# A minibinder against a bacterial flavin-nucleotide-binding protein

The starting design was an 82-residue helical minibinder set against a bacterial flavin-nucleotide-binding protein. All structures and binding changes described here were computed predictions, not observations.

Target: MDQYHPKRKRNEIISEGEKTALLKAGNHVTIALCDNNIPYIVTMSYGLDAECNVLYFHCANKGDKLDFIRKNANACATLIKDNGYLETRCDHDYESLVIRGAMCIVDELAEKKHGLQIILNHLEKDPQPIFDRNIKDDHSYDGVTIIKMSIDSSIGKKYMG

Starting design: MNRFQRRILRAMASEPGGDTPAMRQFHRVARKAARTMEERIAAGGDLEEIEFQLRLFVRSHLPSFAKLLGMTPEELDEELSR

Predicted complex (target, then binder):
């Protein structure tokens, strides 16, 4: 077991309110998936459902990520807010969030509608025209894959130079 | 809102007391969600929408809610379907 951790500048663990603020302000996360010890990493834009404490994503109906999710729901995601390189100190000022949870592909139409609305509300200044242009009736959702990730636990840190 | 849903809301609103840091964190999140749902009910919000969101929250965190309610995840999932 490797226990070497050289002393460095203070890392600050961020509060629950700060975690929520990071997720509300952010727009994408990098997600680690695993199937039979084979790792897979993907970066996806998300919408935060703060009330239900989940992240929603949409993607194409095909792709390696879907195969990984179907075989193993366990996922770990990270979000980085880069505050910049600290000139003369050889250091970087950033905030990070590591989220553990379960991912699944959303099957139920009512949840697909909800998930897509959450995503558009999060990413778009004016989501209604985007929604109206792309969704005409319930069959419009046949071409949409919605994935959710529960936020089961998280650790947030602020790294100060 | 039926009796089981009210039991869920009462459990969410109770004093956080989970065995692990993760369960205590979950319970704090659930308490905040219960407060928000109660405020929406008091403000005359769409009860059908609120009940949908409650079911969604519970199913999205089935193991944690099962612990909170003293049930198995399978029992909880079945009760939500009634």
């Amino acid at each position: 077991m490797d226990q070497y951790h050289p002393k460095r500048k203070r890392n600050e663990i961020i509060s629950e309110g700060e975690k929520t603020a990071l997720l509300k302000a952010g727009n994408h996360v990098t997600i680690a998936l695993c199937d039979n010890n084979i790792p897979y990493i993907v970066t996806m834009s998300y919408g935060l459902d703060a009330e239900c404490n989940v992240l929603y994503f949409h993607c194409a109906n095909k792709g390696d990520k879907l195969d990984f999710i179907r075989k193993n729901a366990n996922a770990c995601a990270t979000l980085i807010k880069d505050n910049g390189y600290l000139e003369t100190r050889c250091d970087h000022d950033y905030e990070s969030l590591v989220i553990r949870g379960a991912m699944c592909i959303v099957d139920e139409l009512a949840e697909k509608k909800h998930g897509l609305q959450i995503i558009l509300n999060h990413l778009e200044k004016d989501p209604q025209p985007i929604f109206d242009r792309n969704i005409k009736d319930d069959h419009s959702y046949d071409g949409v894959t919605i994935i959710k990730m529960s936020i089961d636990s998280s650790i947030g840190k602020k790294y100060m130079g | 809102m039926n009796r089981f849903q009210r039991r869920i809301l009462r459990a969410m609103a109770s004093e956080p007391g989970g065995d692990t840091p993760a369960m205590r964190q979950f319970h704090r999140v659930a308490r905040k969600a219960a407060r928000t749902m109660e405020e929406r009910i008091a403000a005359g919000g769409d009860l059908e929408e609120i009940e949908f969101q409650l079911r969604l929250f519970v199913r999205s965190h089935l193991p944690s809610f099962a612990k909170l309610l003293g049930m198995t995840p399978e029992e909880l999932d079945e009760e939500l379907s009634r």

Two binder helices lay over the target's Glu51–Cys52 loop and its surroundings. From the second helix, Gln25 met target Glu16, Val29 met target Asn53, and Met37 and Arg40 reached target Glu51. From the third, Phe52 and Leu56 rested on the target helix bearing Ala110, Glu111 and His114, Leu56 and Phe57 covered target Cys52, and Ser60 reached target Lys148. Just beyond, binder His61 hydrogen-bonded to the target's backbone.

Each round applied one or more swaps to the working design, the best found up to that point.

## Round 1: M37I

Binder Met37, in the second helix, lay against target Glu51. M37I was predicted to be a wash, and the working design stood. The shorter, branched isoleucine made no lasting target contact, suggesting that this bit of packing contributed little.

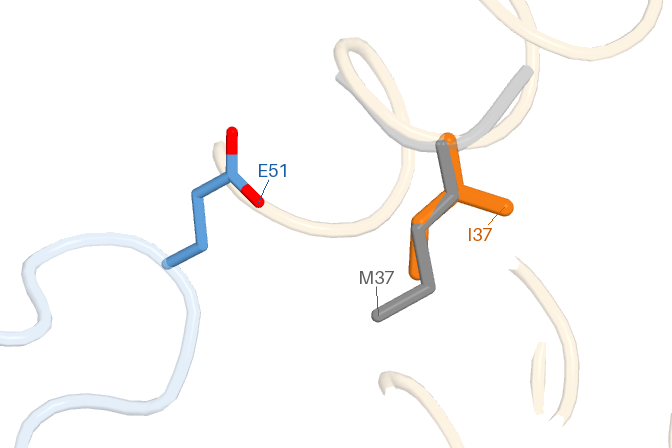
M37I beside target Glu51, with the old side chain gray, the new one orange and the target's residues blue. The close-ups each come from a single predicted structure, whose polar contacts are dashed; only those that persist from model to model count as bonds in the text.

## Round 2: A33N/L56E

Binder Ala33 grazed target Glu51, while Leu56 nestled among target Cys52, Glu111 and His114. A33N/L56E gave a far worse predicted binder and was dropped. No reliable binding arrangement emerged. A carboxylate beside target Glu111 would plausibly be repelled, although the two swaps could not be judged separately.

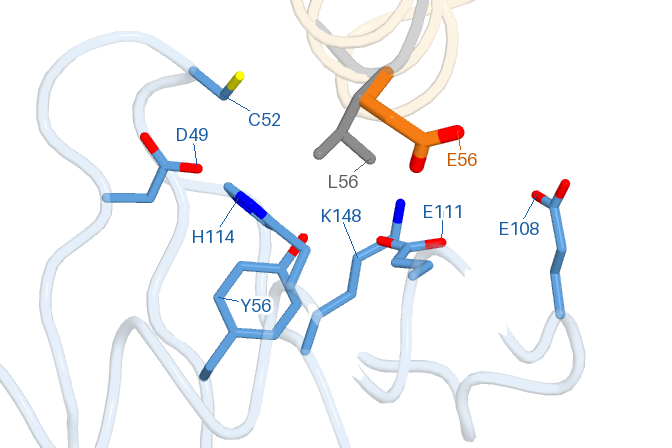
L56E laid onto the earlier design's pose, near target Cys52, Glu111 and His114.

## Round 3: A33Q/R40Q

Both swaps lay in the binder's second helix, where Ala33 brushed target Glu51 and Arg40 formed a salt bridge with it. With A33Q/R40Q in place, the binder was predicted to fall far short of the working design, and its placement became uncertain. Neutral glutamine cannot replace a charge pair, but added bulk at position 33 may also have been responsible.

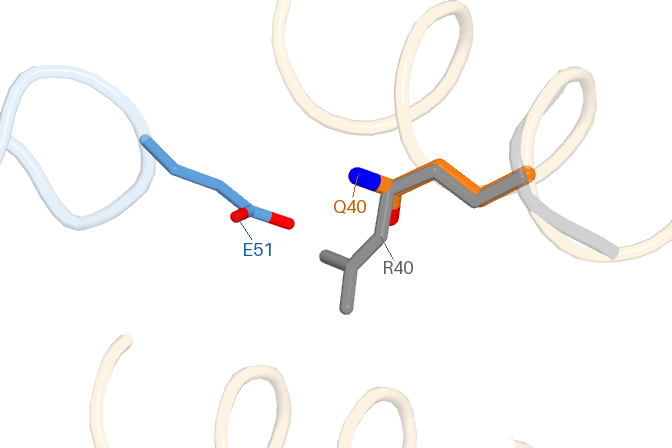
R40Q laid onto the earlier design's pose, beside target Glu51.

## Round 4: L56A

This swap returned to binder Leu56 and its seat against target Cys52, Glu111 and His114. The computed verdict on L56A was greatly reduced binding, with no dependable pose. Alanine adds neither charge nor bulk, so the likely cause was the missing nonpolar surface that had joined the target's loop to its helix.

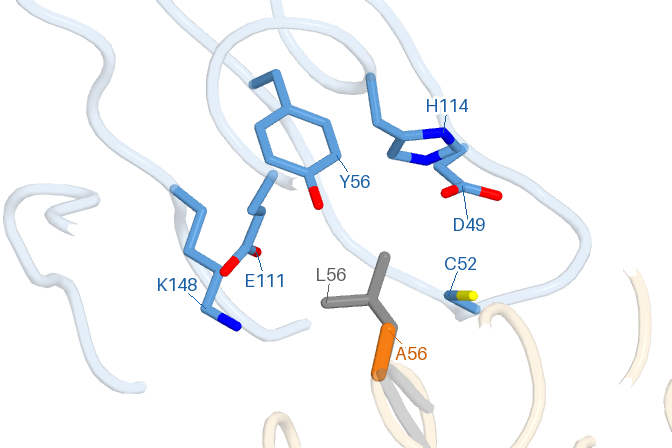
L56A laid onto the earlier design's pose, near target Cys52, Glu111 and His114.

## Round 5: Q25H

Binder Gln25 leaned on target Glu16 and hydrogen-bonded to it. The Q25H binder was expected to bind more weakly than the working design. Histidine kept the packing but lost the bond, perhaps because a rigid ring cannot aim its donor as freely as glutamine can.

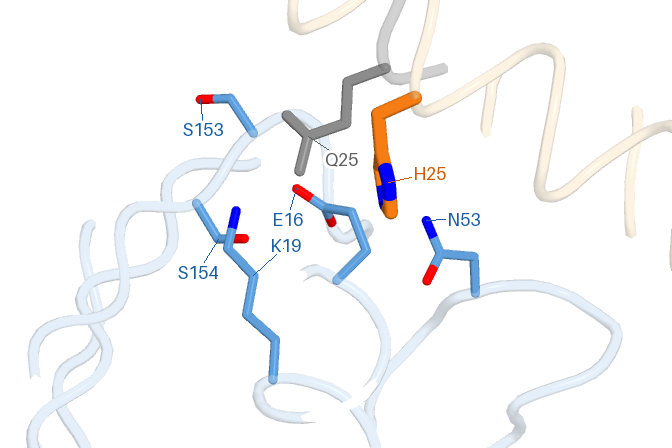
Q25H near target Glu16, Lys19 and Asn53.

## Round 6: Q25P

The same binder glutamine, paired with target Glu16, next became proline. Q25P was modelled as a probable impairment, so Gln25 stayed. Proline made no persistent target contact and can also strain a helix. Both replacements had removed the hydrogen bond, a plausible shared cause.

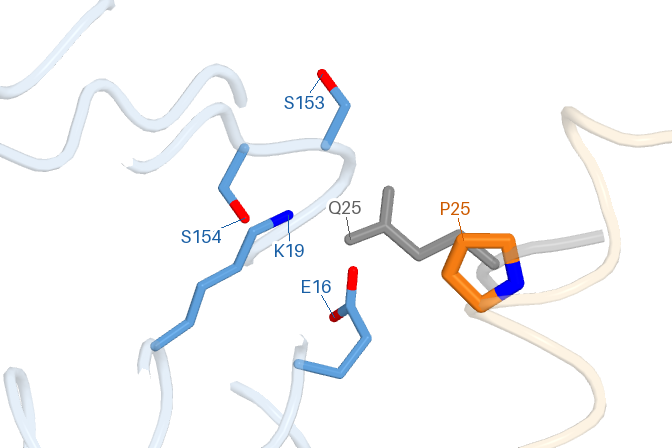
Q25P near target Glu16, Lys19 and Ser153.

## Round 7: Q53V/H61I

Binder Gln53, in the third helix, skimmed target Glu51, Cys52 and His114. Binder His61 bonded to the backbone of target Cys52 and Asn53 and rested on Asn53 and Ser150. Q53V/H61I made a much poorer predicted binder, which could not be placed with confidence. An isoleucine side chain cannot hydrogen-bond, offering one explanation, though valine's share was unknown.

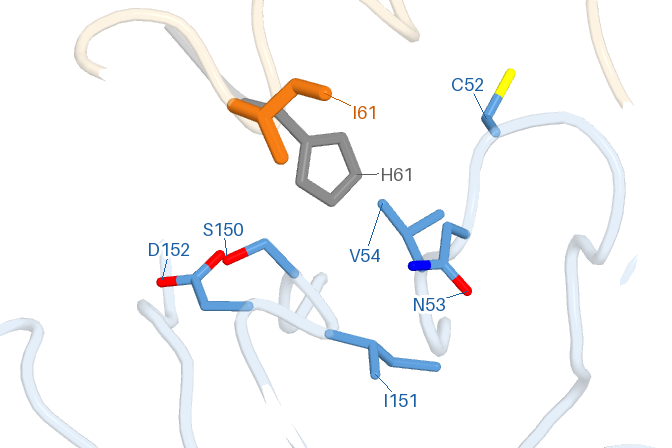
H61I laid onto the earlier design's pose, near target Cys52, Asn53 and Ser150.

## Round 8: S60N

Binder Ser60, late in the third helix, hydrogen-bonded to Lys148 on a target strand. With S60N, the modelled binder badly underperformed the working design and had no trustworthy pose. Asparagine can also accept a bond from lysine, so its greater size seemed the likelier difficulty.

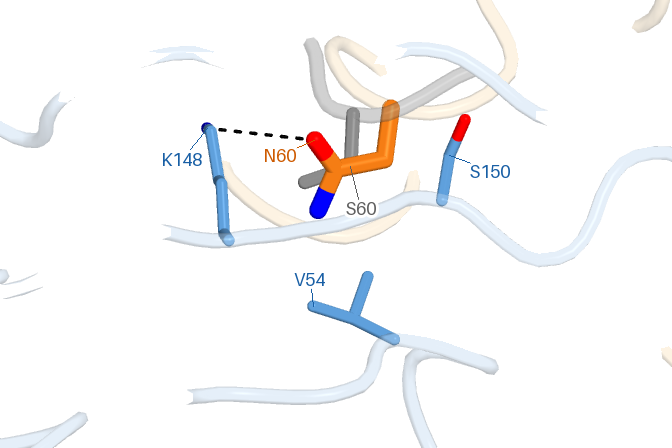
S60N near target Val54, Lys148 and Ser150.

## Round 9: F65T

Binder Phe65, in the fourth helix, had no sustained contact with the target. The predicted verdict on F65T was improved binding, and the swap entered the working design. Threonine made no such contact either, so the interface did not explain the gain. An indirect effect on the binder's fold was possible.

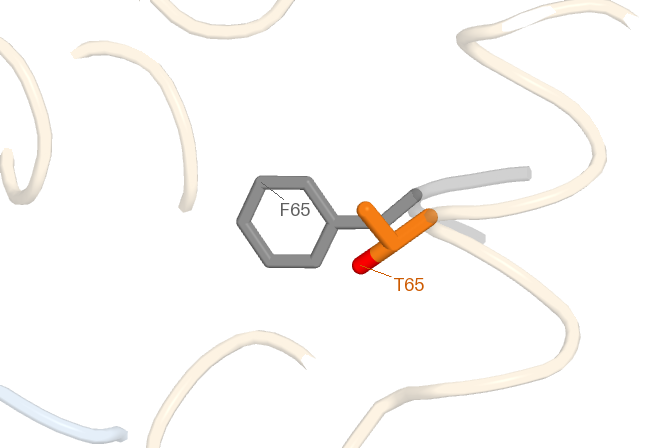
F65T, with no target residue close enough to be drawn.

## Round 10: Q53R/R55K

Binder Gln53 only skirted target Glu51, Cys52 and His114, and nearby Arg55 held no regular target contact. The Q53R/R55K binder was computed to bind more strongly than the working design, and both swaps were carried forward.

Binder Arg53 formed salt bridges with target Asp49 and Glu51 and a hydrogen bond to His114, while Lys55 remained unengaged. Arginine's long reach and broad, positive tip suit a pair of carboxylates. That made it the probable source of the gain, although neither swap was tried alone.

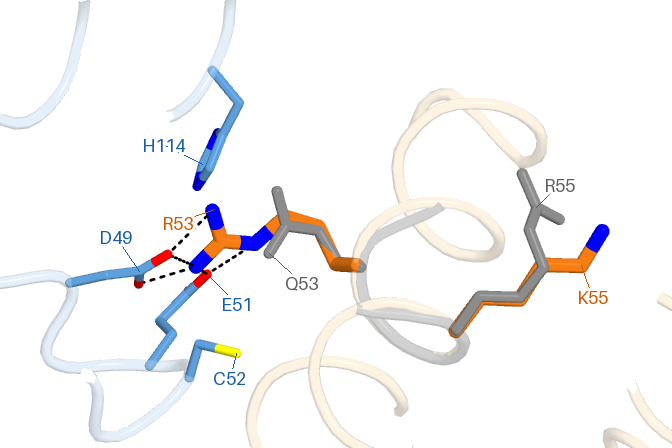
Q53R/R55K with target Asp49, Glu51, Cys52 and His114.

## Round 11: H61Q

In the working design, binder His61 bonded to the backbone of target Cys52 and lay against Asn53 and Ser150. H61Q was predicted to be a severe impairment and was discarded. Glutamine bonded to the backbone of both Cys52 and Asn53, but the ring's packing vanished, as did that of binder Ser60 on target Lys148. An extra hydrogen bond apparently could not replace a close fit.

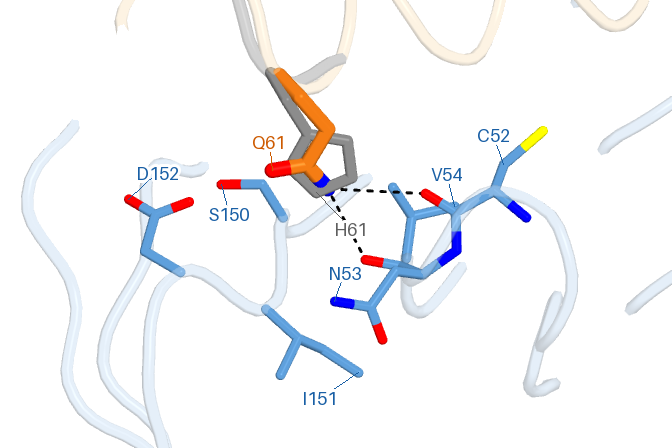
H61Q near target Cys52, Asn53 and Ser150.

## Round 12: L56K

Binder Leu56 still sat against target Cys52, Glu111 and His114. L56K gave a far weaker predicted binder with no credible placement. Although lysine could in principle pair with target Glu111, all three replacements tried here suggested a site suited to a bulky, uncharged side chain.

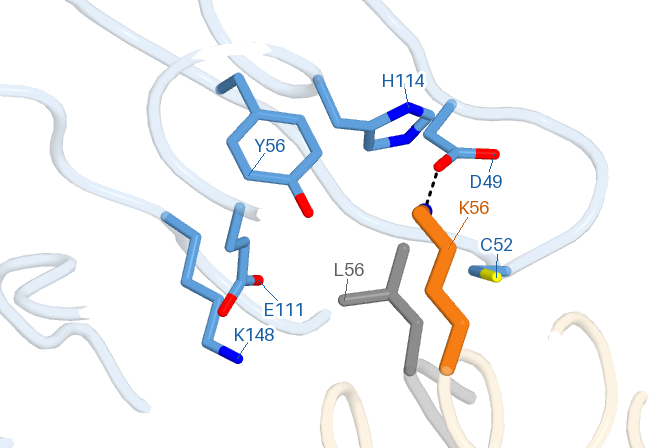
L56K near target Cys52, Glu111 and His114.

## Round 13: R53Y

Binder Arg53 bridged target Asp49 and Glu51 and hydrogen-bonded to His114. With R53Y in place, the binder was predicted to trail the working design by a wide margin. Tyrosine lay against target Glu51, Cys52 and His114 but made none of those polar links. This acidic patch seemed to need complementary charge more than coverage.

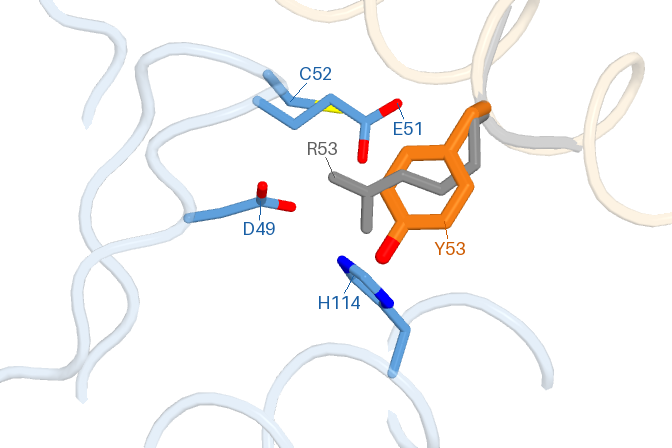
R53Y near target Asp49, Glu51, Cys52 and His114.

## Round 14: T20S/S60N

Binder Thr20, in a loop, had no stable target contact, while Ser60 both touched and hydrogen-bonded to target Lys148. The modelled verdict on T20S/S60N was sharply reduced binding, and neither swap was kept.

Binder Ser20 remained unengaged. Asn60 kept the Lys148 contacts and also pressed on target Val54, while binder Ala33 settled against target Glu51. These added contacts did not explain the loss, but S60N alone had fared similarly in round 8, making asparagine the main suspect.

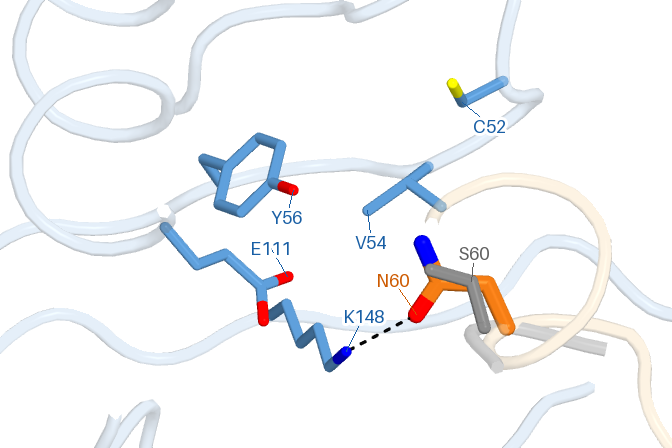
S60N near target Cys52, Val54 and Lys148.

## Round 15: T36S

Binder Thr36, in the second helix, made only glancing contact with target Glu51. The T36S binder was expected to bind more strongly and became the working design. Serine hydrogen-bonded to Glu51, probably because shedding a methyl group freed the hydroxyl to turn toward the carboxylate.

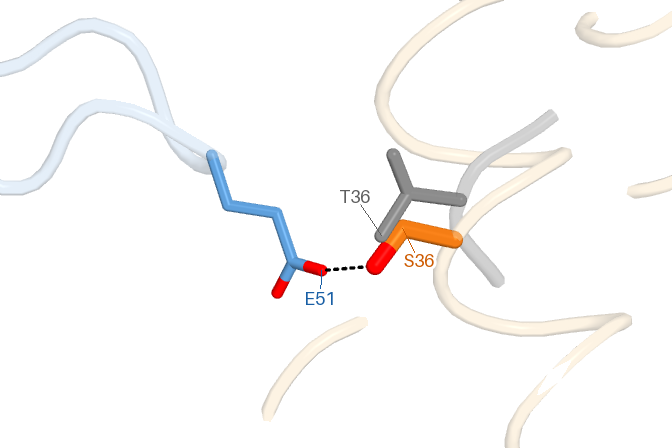
T36S beside target Glu51.

## Round 16: H61Q

Binder His61, now alongside Ser36 in the design, bonded to the backbone of target Cys52 and rested on Asn53. H61Q was computed to be a probable impairment, though a milder one than before, and histidine stayed. Glutamine again made two backbone bonds without the packing, supporting the inference that the ring's shape mattered.

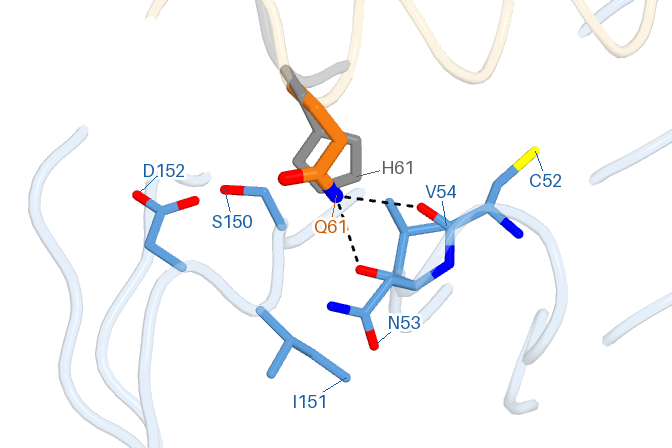
H61Q with target Cys52, Asn53, Val54 and Ser150.

## Round 17: S36P/F57Y

Binder Ser36 hydrogen-bonded to target Glu51, and Phe57, in the third helix, covered target Cys52. S36P/F57Y produced a much worse predicted binder and was set aside. Proline lost the Glu51 contact. Tyrosine still covered Cys52, but binder Arg53 lost both its bond to and its packing on target His114. A distorted helix or an intruding hydroxyl could each have contributed.

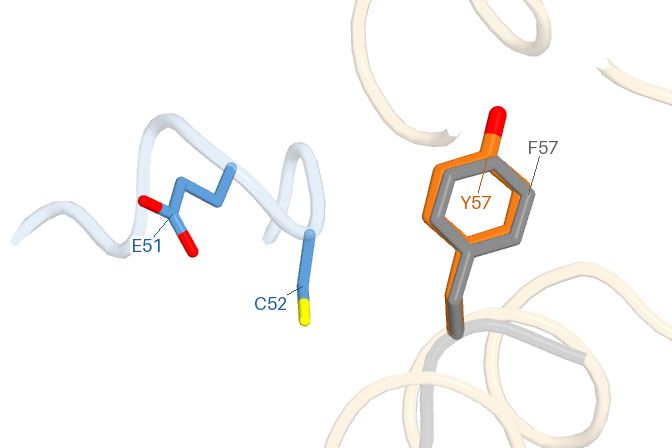
F57Y beside target Glu51 and Cys52.

## The final design

The best design overall came from round 15 and carried T36S/Q53R/R55K/F65T. It was predicted to bind far better than the start, with a confidently modelled interface.

Final design: MNRFQRRILRAMASEPGGDTPAMRQFHRVARKAARSMEERIAAGGDLEEIEFRLKLFVRSHLPSTAKLLGMTPEELDEELSR

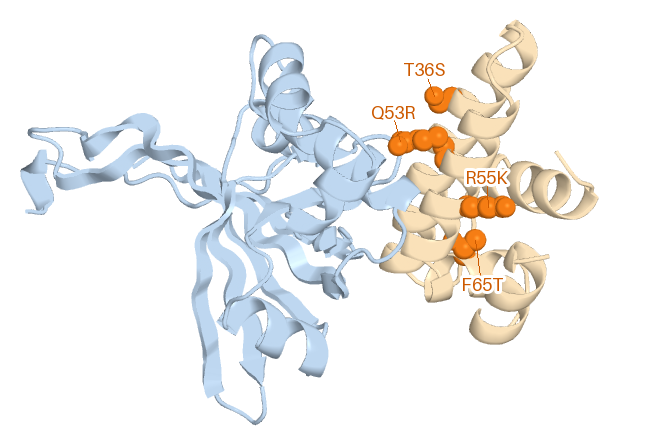
The whole final complex, with the target pale blue, the binder pale orange and side chains that differ from the start as orange spheres.

## What this target wants from a binder

The predictions favored positive charges and hydrogen-bond donors around the target's acidic patch. Binder Arg53 spanned target Asp49 and Glu51 and reached His114, while Arg40 and the small hydroxyl side chain of Ser36 also engaged Glu51. Beside them, the models favored nonpolar bulk, above all binder Leu56 against target Cys52, Glu111 and His114. Binder Phe52 and Phe57 flanked it, though neither was tested alone.

Elsewhere, the preferred binder residues were a small serine at 60 for target Lys148, a histidine at 61 for the Cys52 backbone and Asn53, and a glutamine at 25 for Glu16, although that last hydrogen bond was absent from the final model. Position 37 tolerated isoleucine, and threonine was favored at 65 for reasons the contacts did not reveal.

The predictions argued against shrinking or charging binder position 56, replacing Arg53 with an aromatic ring, enlarging Ser60, giving up the His61 ring, or placing proline in the second helix. Additional contacts were no guarantee of better predicted binding, especially when they came at the cost of existing packing or charge pairs.